# A nanobody against a Bacillales glyoxalase

This site posed the problem of recognizing a surface rich in charge and sparing in hydrophobic side chains. Acidic and basic groups lay among loop backbone and a few aromatic rings, and any polar group that a binder covered would need a partner to replace the water it lost.

Target, a glyoxalase from Bacillales (possibly one domain of it): MTEYLESIHHVQLAAPVGGEEKARRFYKDILGFTEVEKPAQMRANGGCWFEQGSISLHIGIETPFVPAERAHPALYTSHLEDLAERLQQYQIDVEFDTRYEGYKRFYVYDPFRNRIEILQRES

Starting nanobody (VHH): QVQLQESGGGLVQAGGSLRLSCVASGRLSDDYTMVWFRQAPGKERKFVAAIQDGRTMYAESVKGRFTISRDNAKNTVHLQMNSLKPEDTAVYYCHSYDFLLRVSYWGKGTQVTVSS

Folding the sequences together gives this model.
């Protein structure tokens, strides 16, 4: 059987009109992403593109915006405890979750209430 | 609305043991994660242990020495702390986060002091 798909190229999340600075505060300043320039033809649509390591994350503007209740990306880290502490320093609560055997993980919401899962393999 | 109250802290010599308790006023379902954090003076609050639906998670610094458990009938979470070290000295906080309501519940903390 041919393996037609290789990897995730990027994850697209959404934000309401004017959400770009909140996205930068959360994804760039707190989570450590680097903002990358959008292609010129896409800049008029607003939003921000972010990268960290092999992760590419796009925040697109959506009107009206309603966050999904269940759909979310899951991101690996090797620094789960440190990241949870950093988020709490910025007054961002996390929900630790023990239900996934073999992993430590928590959920966090971005400023737009997009759900983000952060996980680390238990060693 | 839930209120959390810790107890069981105190002064103990290195190598000793303490058992902390956290009692919740109000009902918490097994789905909610109960978490212990600790905070040394001048330091950030640090994750210690969590329990959810009978499954546990521990910070690397306490793994093998601390055990978290829950008694749902009494709405109580315990942290058994063995082989205590001076580095374990901190105020220990009980915490739960209700993701649906987006509300954090924190206890007032209980002091643990481990002398050498």
């Amino acid at each position: 059987m041919t393996e037609y798909l290789e990897s995730i190229h990027h994850v697209q999340l959404a934000a309401p009109v004017g959400g770009e600075e909140k996205a930068r505060r959360f994804y760039k300043d707190i989570l450590g992403f680097t903002e990358v320039e959008k292609p010129a033809q896409m800049r008029a649509n607003g939003g921000c593109w972010f990268e960290q390591g092999s992760i590419s994350l796009h925040i697109g503007i959506e009107t009206p915006f309603v966050p999904a209740e269940r759909a979310h990306p899951a991101l690996y880290t090797s620094h789960l405890e440190d990241l949870a502490e950093r988020l709490q320093q910025y007054q961002i609560d996390v929900e630790f979750d023990t239900r996934y055997e073999g992993y430590k993980r928590f959920y966090v919401y971005d400023p737009f209430r997009n759900r983000i899962e952060i996980l680390q393999r238990e060693s | 609305q839930v209120q959390l109250q810790e107890s069981g802290g105190g002064l103990v010599q290195a190598g000793g043991s303490l058992r902390l308790s956290c009692v919740a006023s109000g009902r918490l379902s097994d789905d909610y994660t109960m978490v212990w954090f600790r905070q040394a003076p001048g330091k950030e609050r640090k994750f210690v242990a969590a329990i959810q639906d009978g499954r546990t998670m521990y910070a690397e610094s306490v793994k093998g020495r601390f055990t978290i458990s829950r008694d749902n009938a009494k709405n109580t979470v315990h942290l058994q702390m063995n082989s205590l070290k001076p580095e374990d000295t901190a105020v220990y906080y009980c915490h739960s986060y209700d993701f649906l309501l987006r509300v954090s519940y924190w206890g007032k903390g209980t002091q643990v002091t481990v002398s050498s």

Residues were numbered sequentially along each chain, without an antibody numbering scheme. All structures and all gains or losses in binding were computational predictions, and none was checked by experiment.

In the starting model, the binder's Thr33, Val35, Phe37, Phe47 and Met57 surrounded target Phe96. CDR2 hydrogen-bonded to target Thr98, while CDR3 lay near the target's Asp93, Glu95 and Tyr109. A script chose the substitutions, all in the binder, and each design was compared with the parent sequence, meaning the best one up to that point.

## The surface around target Phe96

The pair p.Val35Pro and p.Ser104Phe gave a large predicted loss. Binder Val35 had rested against target Phe96, and Ser104 had hydrogen-bonded to target Asp93. The variant could not be placed reliably, so its contacts were unknown. Proline may have disturbed the binder's strand, and phenylalanine had no hydroxyl to offer the carboxylate.

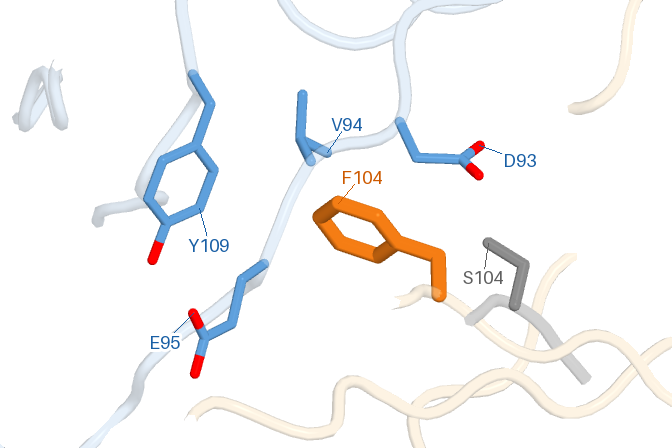
The p.Ser104Phe substitution near target Asp93 and Glu95, with the old side chain in gray, the new one in orange and target residues in blue. Dashes in these pictures mark polar contacts in a single prediction; the text goes by what most predictions agree on, which may be fewer bonds.

Combining p.Arg55Tyr with p.Phe99Tyr was predicted to be strongly deleterious. Binder Arg55 had hydrogen-bonded to target Thr98 and lain along Arg99, while binder Phe99 had covered target Glu95 and Tyr109. No dependable complex emerged. A rigid ring may have fitted poorly in place of flexible arginine, or the hydroxyl added at 99 may have lacked a partner.

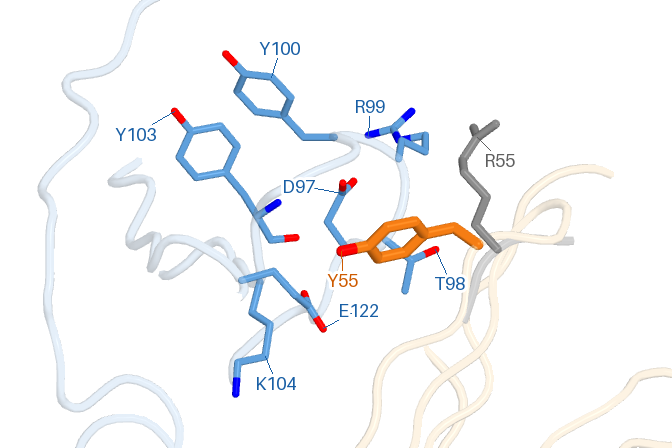
The p.Arg55Tyr substitution laid onto the parent's pose, near target Thr98 and Arg99.

With p.Thr33Ile and p.Ala59Pro, the result was a predicted loss. Binder Thr33 had touched target Phe96 and hydrogen-bonded to its backbone, whereas Ala59 had only grazed target Glu81. The new binding mode was uncertain. Isoleucine could not supply that side-chain hydrogen bond, although the proline might also have strained CDR2.

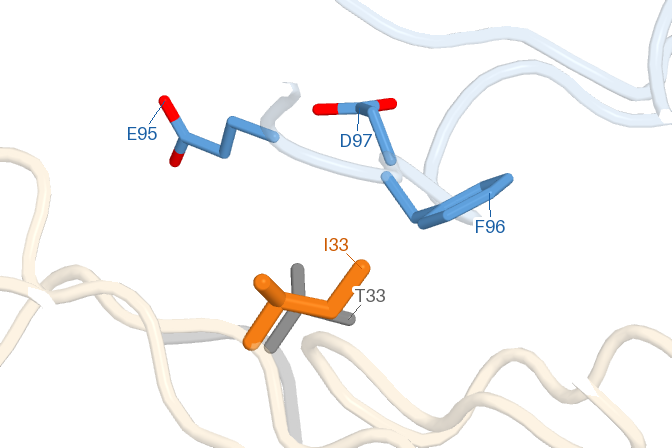
The p.Thr33Ile substitution laid onto the parent's pose, beside target Glu95, Phe96 and Asp97.

A design carrying p.Met57Ile and p.Ala59Asp was expected to hurt binding badly. Binder Met57 had spanned the target's Phe96, Thr98 and Lys104, and Ala59 had sat at the edge of target Glu81. Repulsion between that glutamate and the new aspartate was plausible, but no reliable structure supported it. The starting nanobody remained the parent sequence.

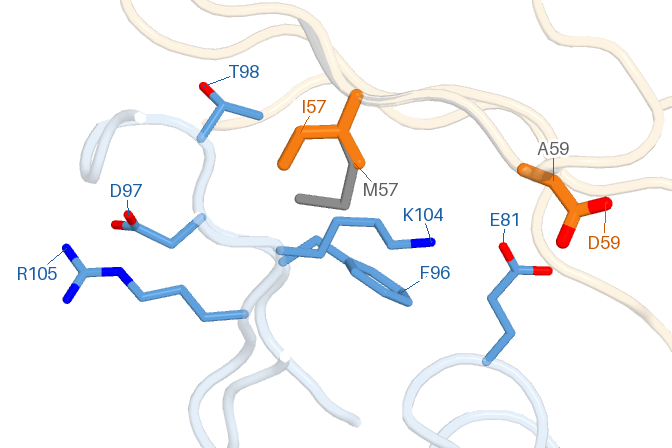
The p.Met57Ile and p.Ala59Asp substitutions laid onto the parent's pose, with target Glu81, Phe96, Thr98 and Lys104.

## CDR3 and the target's charged patches

Together, p.Met57Leu and p.Ser104Arg produced a predicted gain, and both were carried forward. Binder Leu57 kept contact with the target's Phe96 and Lys104 but gave up Thr98. Where serine had hydrogen-bonded to target Asp93, binder Arg104 formed salt bridges with both Asp93 and Glu95. Its reach and charge probably suited this acidic patch, though the pairing left the credit unresolved.

Elsewhere, the binder's Arg45, His95 and Tyr97 gained hydrogen bonds to the target's Gln88, Glu95 and Tyr109, respectively. Binder Thr33 and Val35 lost their hold on target Phe96.

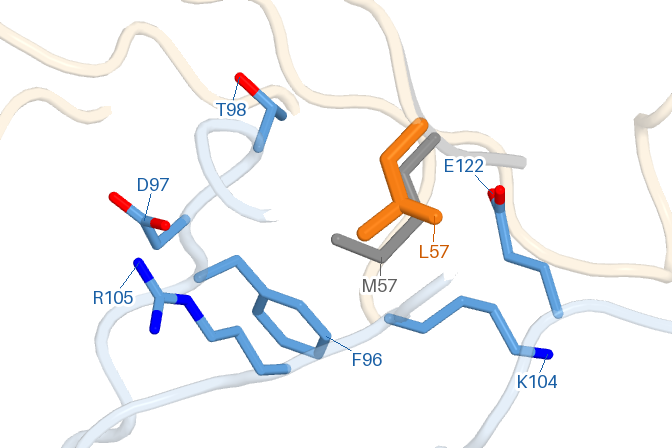
The p.Met57Leu substitution among target Phe96, Thr98 and Lys104.

The substitutions p.Asp53Asn and p.Arg102Leu were predicted to be deleterious. Binder Asp53 had brushed target Arg99, and asparagine made no lasting contact. Despite nearby positive charges, binder Arg102 had hydrogen-bonded to the backbone of target Ala68 and Arg113 and leaned on Tyr109. Leucine merely skimmed the target's Glu69, Tyr109 and Arg115. The lost bonds may have outweighed both the relief of repulsion and the contacts gained at binder positions 33, 37 and 52.

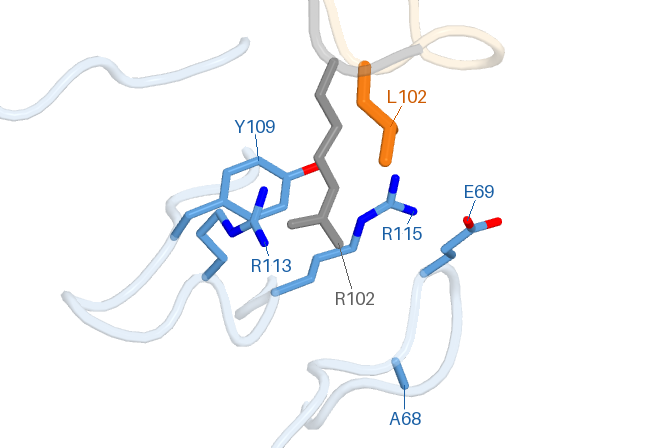
The p.Arg102Leu substitution near target Ala68, Tyr109, Arg113 and Arg115.

A large predicted loss followed p.Tyr97His, p.Arg102Phe and p.Arg104Trp. In the parent sequence, binder Tyr97 had hydrogen-bonded to target Tyr109, Arg102 had bonded to target backbone, and Arg104 had paired with target Asp93 and Glu95. The variant had no trustworthy placement. Aromatic rings were probably poor replacements for the arginines' polar interactions, and histidine had less reach than tyrosine.

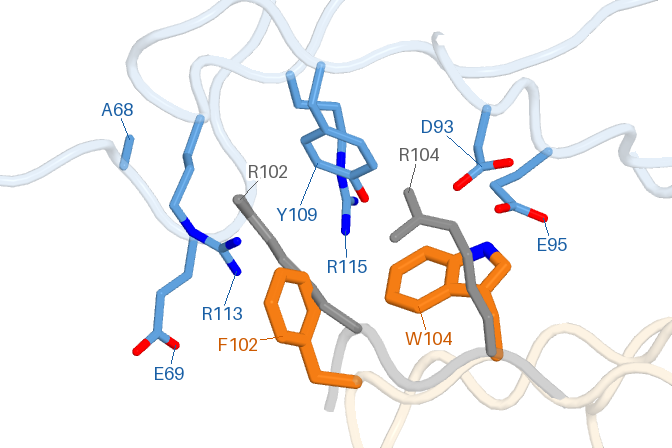
The p.Arg102Phe and p.Arg104Trp substitutions laid onto the parent's pose, with target Asp93, Glu95, Tyr109 and Arg113.

Introducing p.Thr33Asp, p.Gln52Phe and p.Phe99Tyr was expected to hurt severely, and the parent sequence stood. Binder Thr33 had lain lightly against target Phe96 and Asp97, and Gln52 had engaged target Thr98 and Arg99. Binder Phe99 had contacted the target's Glu95, Asp97 and Tyr107, with a backbone hydrogen bond to Arg115. The new complex was unresolved, but an aspartate beside target Asp97 may have been repelled, and either ring could have crowded its site.

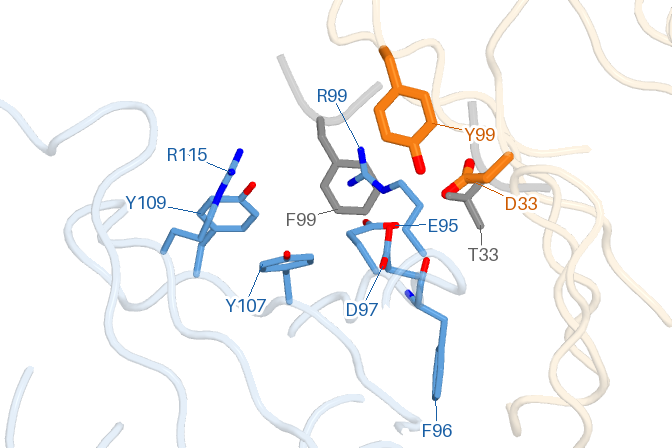
The p.Phe99Tyr and p.Thr33Asp substitutions laid onto the parent's pose, near target Glu95, Asp97 and Tyr107.

## CDR1 and CDR2 along the target loop

The neighboring substitutions p.Ala50Leu and p.Ile51Ser brought a large predicted loss and no credible binding mode. Both original residues had approached target Thr98 only lightly, with Ala50 also near target Phe96. Such faint contacts did not explain the result. Added bulk at 50 or weaker hydrophobic support at 51 might have reshaped CDR2.

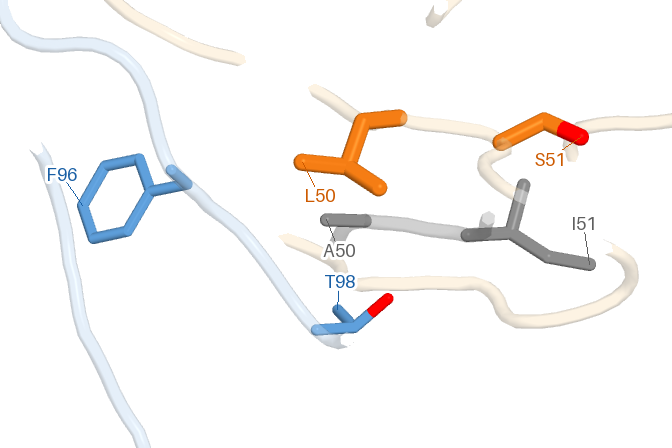
The p.Ala50Leu and p.Ile51Ser substitutions beside target Phe96 and Thr98.

Pairing p.Val35Leu with p.Gln52Asp was predicted to be highly deleterious. Binder Val35 had no persistent target contact in this parent sequence, while Gln52 had lain against target Arg99 and bonded through its backbone to Thr98. The variant's position could not be established. Although aspartate might have attracted Arg99, it was shorter than glutamine and brought negative charge toward target Asp97.

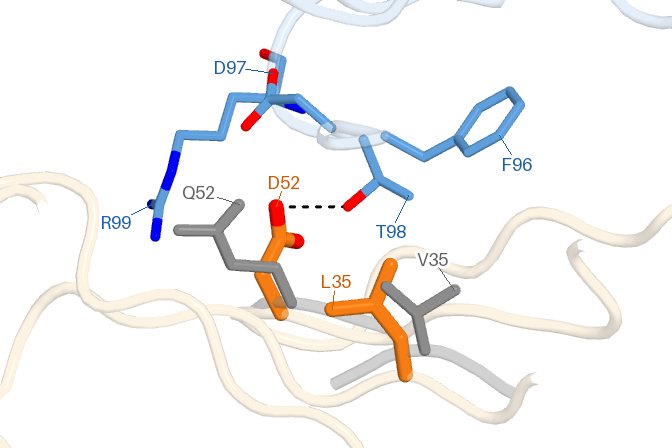
The p.Gln52Asp and p.Val35Leu substitutions with target Phe96, Asp97, Thr98 and Arg99.

For p.Arg55Tyr with p.Arg104Ser, the outcome was a large predicted loss, without a reliable complex. Binder Arg55 had hydrogen-bonded to target Thr98 and touched Glu101. Returning to serine at 104 removed the charge that had paired with target Asp93 and Glu95. Since serine had been compatible with the starting complex, and both Tyr55 designs had fared badly, the tyrosine was a suspect, though it was never tested alone.

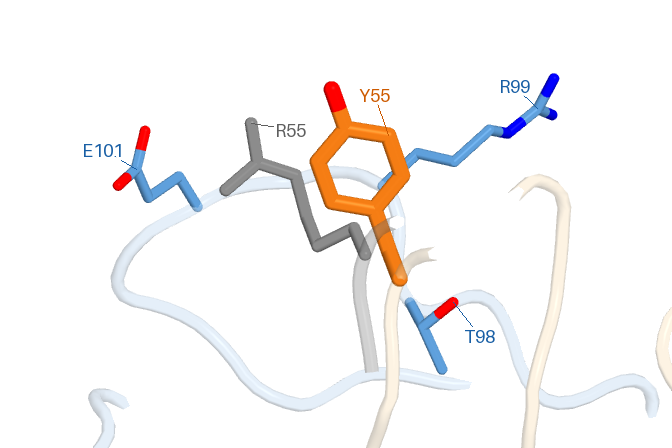
The p.Arg55Tyr substitution near target Thr98, Arg99 and Glu101.

The combination of p.Thr33Ser and p.Leu57Ile was predicted to be beneficial and became the parent sequence. Binder Ser33 hydrogen-bonded to the backbone of target Phe96, which threonine had only grazed in the preceding parent. Its smaller size may have let the hydroxyl approach. Binder Ile57 exchanged contact with target Phe96 for Thr98 and kept Lys104, which also gained a hydrogen bond from the backbone of binder Tyr58. Isoleucine was thus tolerated here, casting suspicion on p.Ala59Asp in their earlier pairing.

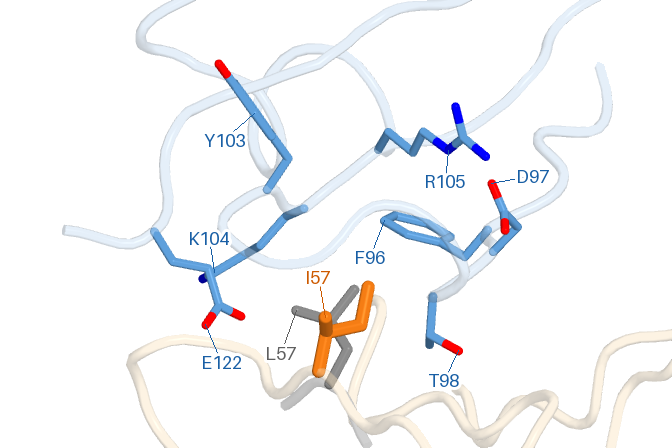
The p.Leu57Ile substitution among target Phe96, Thr98 and Lys104.

## The rim near target Thr98 and Arg99

A design with p.Ala50Met and p.Thr56Leu was expected to hurt greatly. Binder Ala50 had made only glancing contact with target Phe96 and Thr98, as had Thr56 with Thr98. No convincing placement was found. Both enlargements of Ala50 had now accompanied large predicted losses, suggesting limited room, although each came with another substitution.

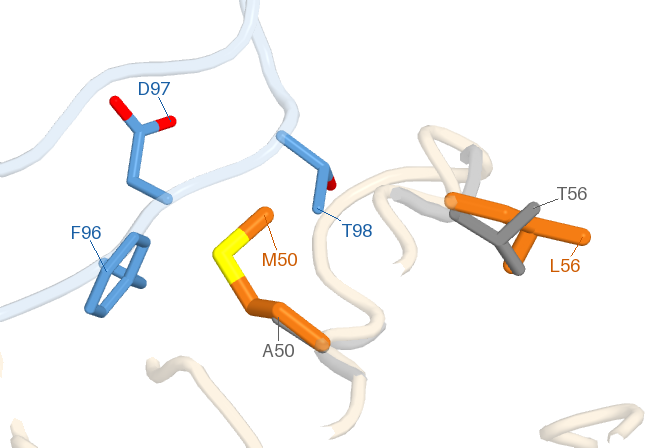
The p.Ala50Met and p.Thr56Leu substitutions laid onto the parent's pose, by target Phe96, Asp97 and Thr98.

Making p.Asp31Glu, p.Ile51Tyr and p.Arg102Gln together caused a large predicted loss. Binder Asp31 had formed a salt bridge with target Arg99, Ile51 had skirted target Thr98, and Arg102 had hydrogen-bonded to the backbone of target Ala68 and Glu69. The variant's contacts could not be determined. Glutamine may have fallen short of that backbone, while glutamate or tyrosine may have altered the fit of the other loops.

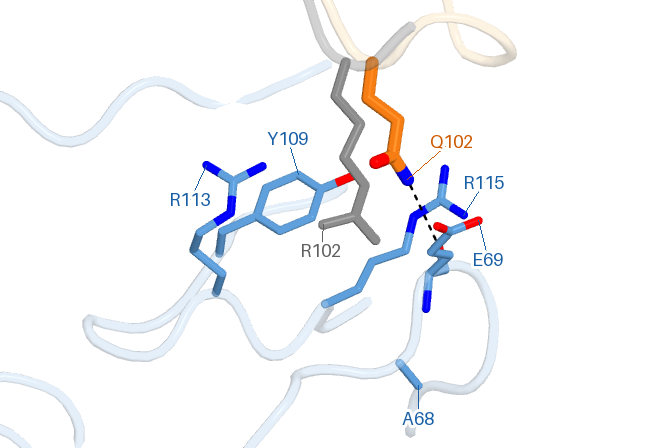
The p.Arg102Gln substitution near target Ala68, Glu69, Tyr109 and Arg115.

The pair p.Arg55Met and p.Arg104Lys was predicted to be deleterious. Binder Met55 preserved the backbone hydrogen bond and contact with target Thr98 and added contact with Arg99, while Ile57 reached target Phe96. The binder's new lysine kept the salt bridges to target Asp93 and Glu95 but no longer lay closely against Glu95. These small shifts explained little, although arginine's broad, flat tip may have fitted better at either position.

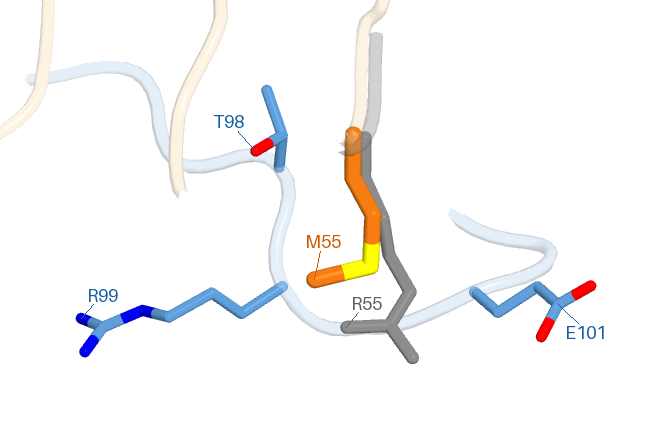
The p.Arg55Met substitution beside target Thr98, Arg99 and Glu101.

A predicted gain came with p.Tyr32Ser, p.Thr56Pro and p.Ile57Leu, and all were kept. Neither residue at binder position 32 held a steady target contact. Pro56 brushed target Thr98 as threonine had, and Leu57 retained contact with target Thr98 and Lys104. Binder Gln52 gained a hydrogen bond to the Thr98 backbone, while Tyr58 lost its bond to target Lys104. The contacts gave no clear explanation, though proline may have steadied CDR2.

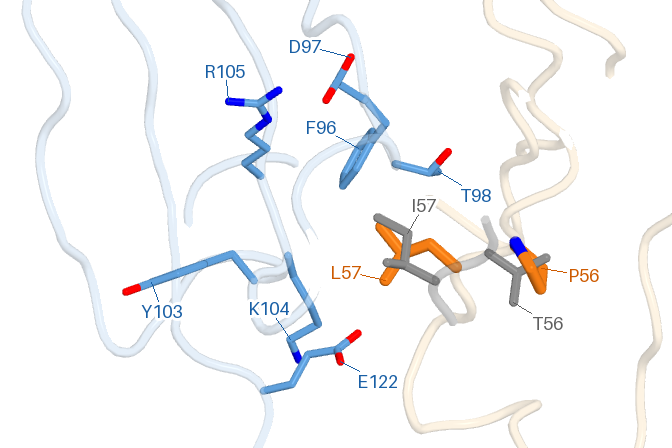
The p.Ile57Leu and p.Thr56Pro substitutions near target Phe96, Thr98 and Lys104.

## The assembled interface

That design was the best overall, with a confidently modelled interface and a large predicted gain over the start. It carried p.Tyr32Ser, p.Thr33Ser, p.Thr56Pro, p.Met57Leu and p.Ser104Arg.

Final nanobody: QVQLQESGGGLVQAGGSLRLSCVASGRLSDDSSMVWFRQAPGKERKFVAAIQDGRPLYAESVKGRFTISRDNAKNTVHLQMNSLKPEDTAVYYCHSYDFLLRVRYWGKGTQVTVSS

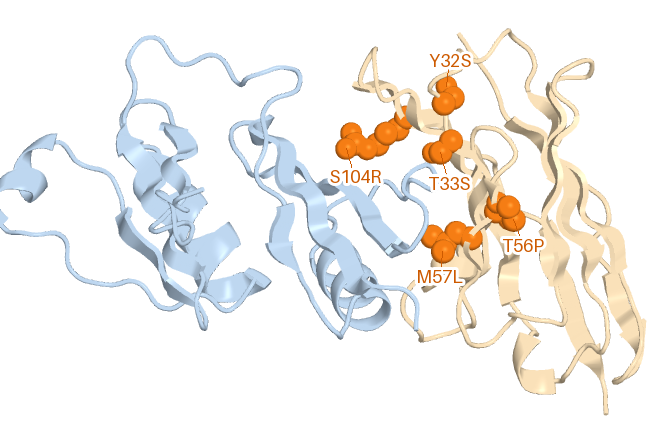
The final complex, with the target in pale blue, the binder in pale orange and side chains differing from the start as orange spheres.

The predictions favored a binder that met the target loop from Asp93 to Arg99 with well-placed polar groups. These were arginine at binder position 104 for target Asp93 and Glu95, a small hydroxyl at 33 for the Phe96 backbone, and Gln52 and Arg55 along Thr98. Binder Arg102 supplied hydrogen bonds to target backbone despite the positive charge nearby.

Complementary packing came from the binder's Phe37 and Phe47 against target Phe96, Tyr97 and Phe99 around target Glu95, and leucine or isoleucine at 57 beside target Thr98 and Lys104. Framework Glu60 also formed a salt bridge with that lysine.

The predictions disfavored designs that enlarged binder Ala50, put tyrosine at 55 or 99, placed aspartate at 33, 52 or 59, or replaced Val35, Ile51, Arg102 or Arg104. Because substitutions always came in groups, these preferences were inferences from combinations.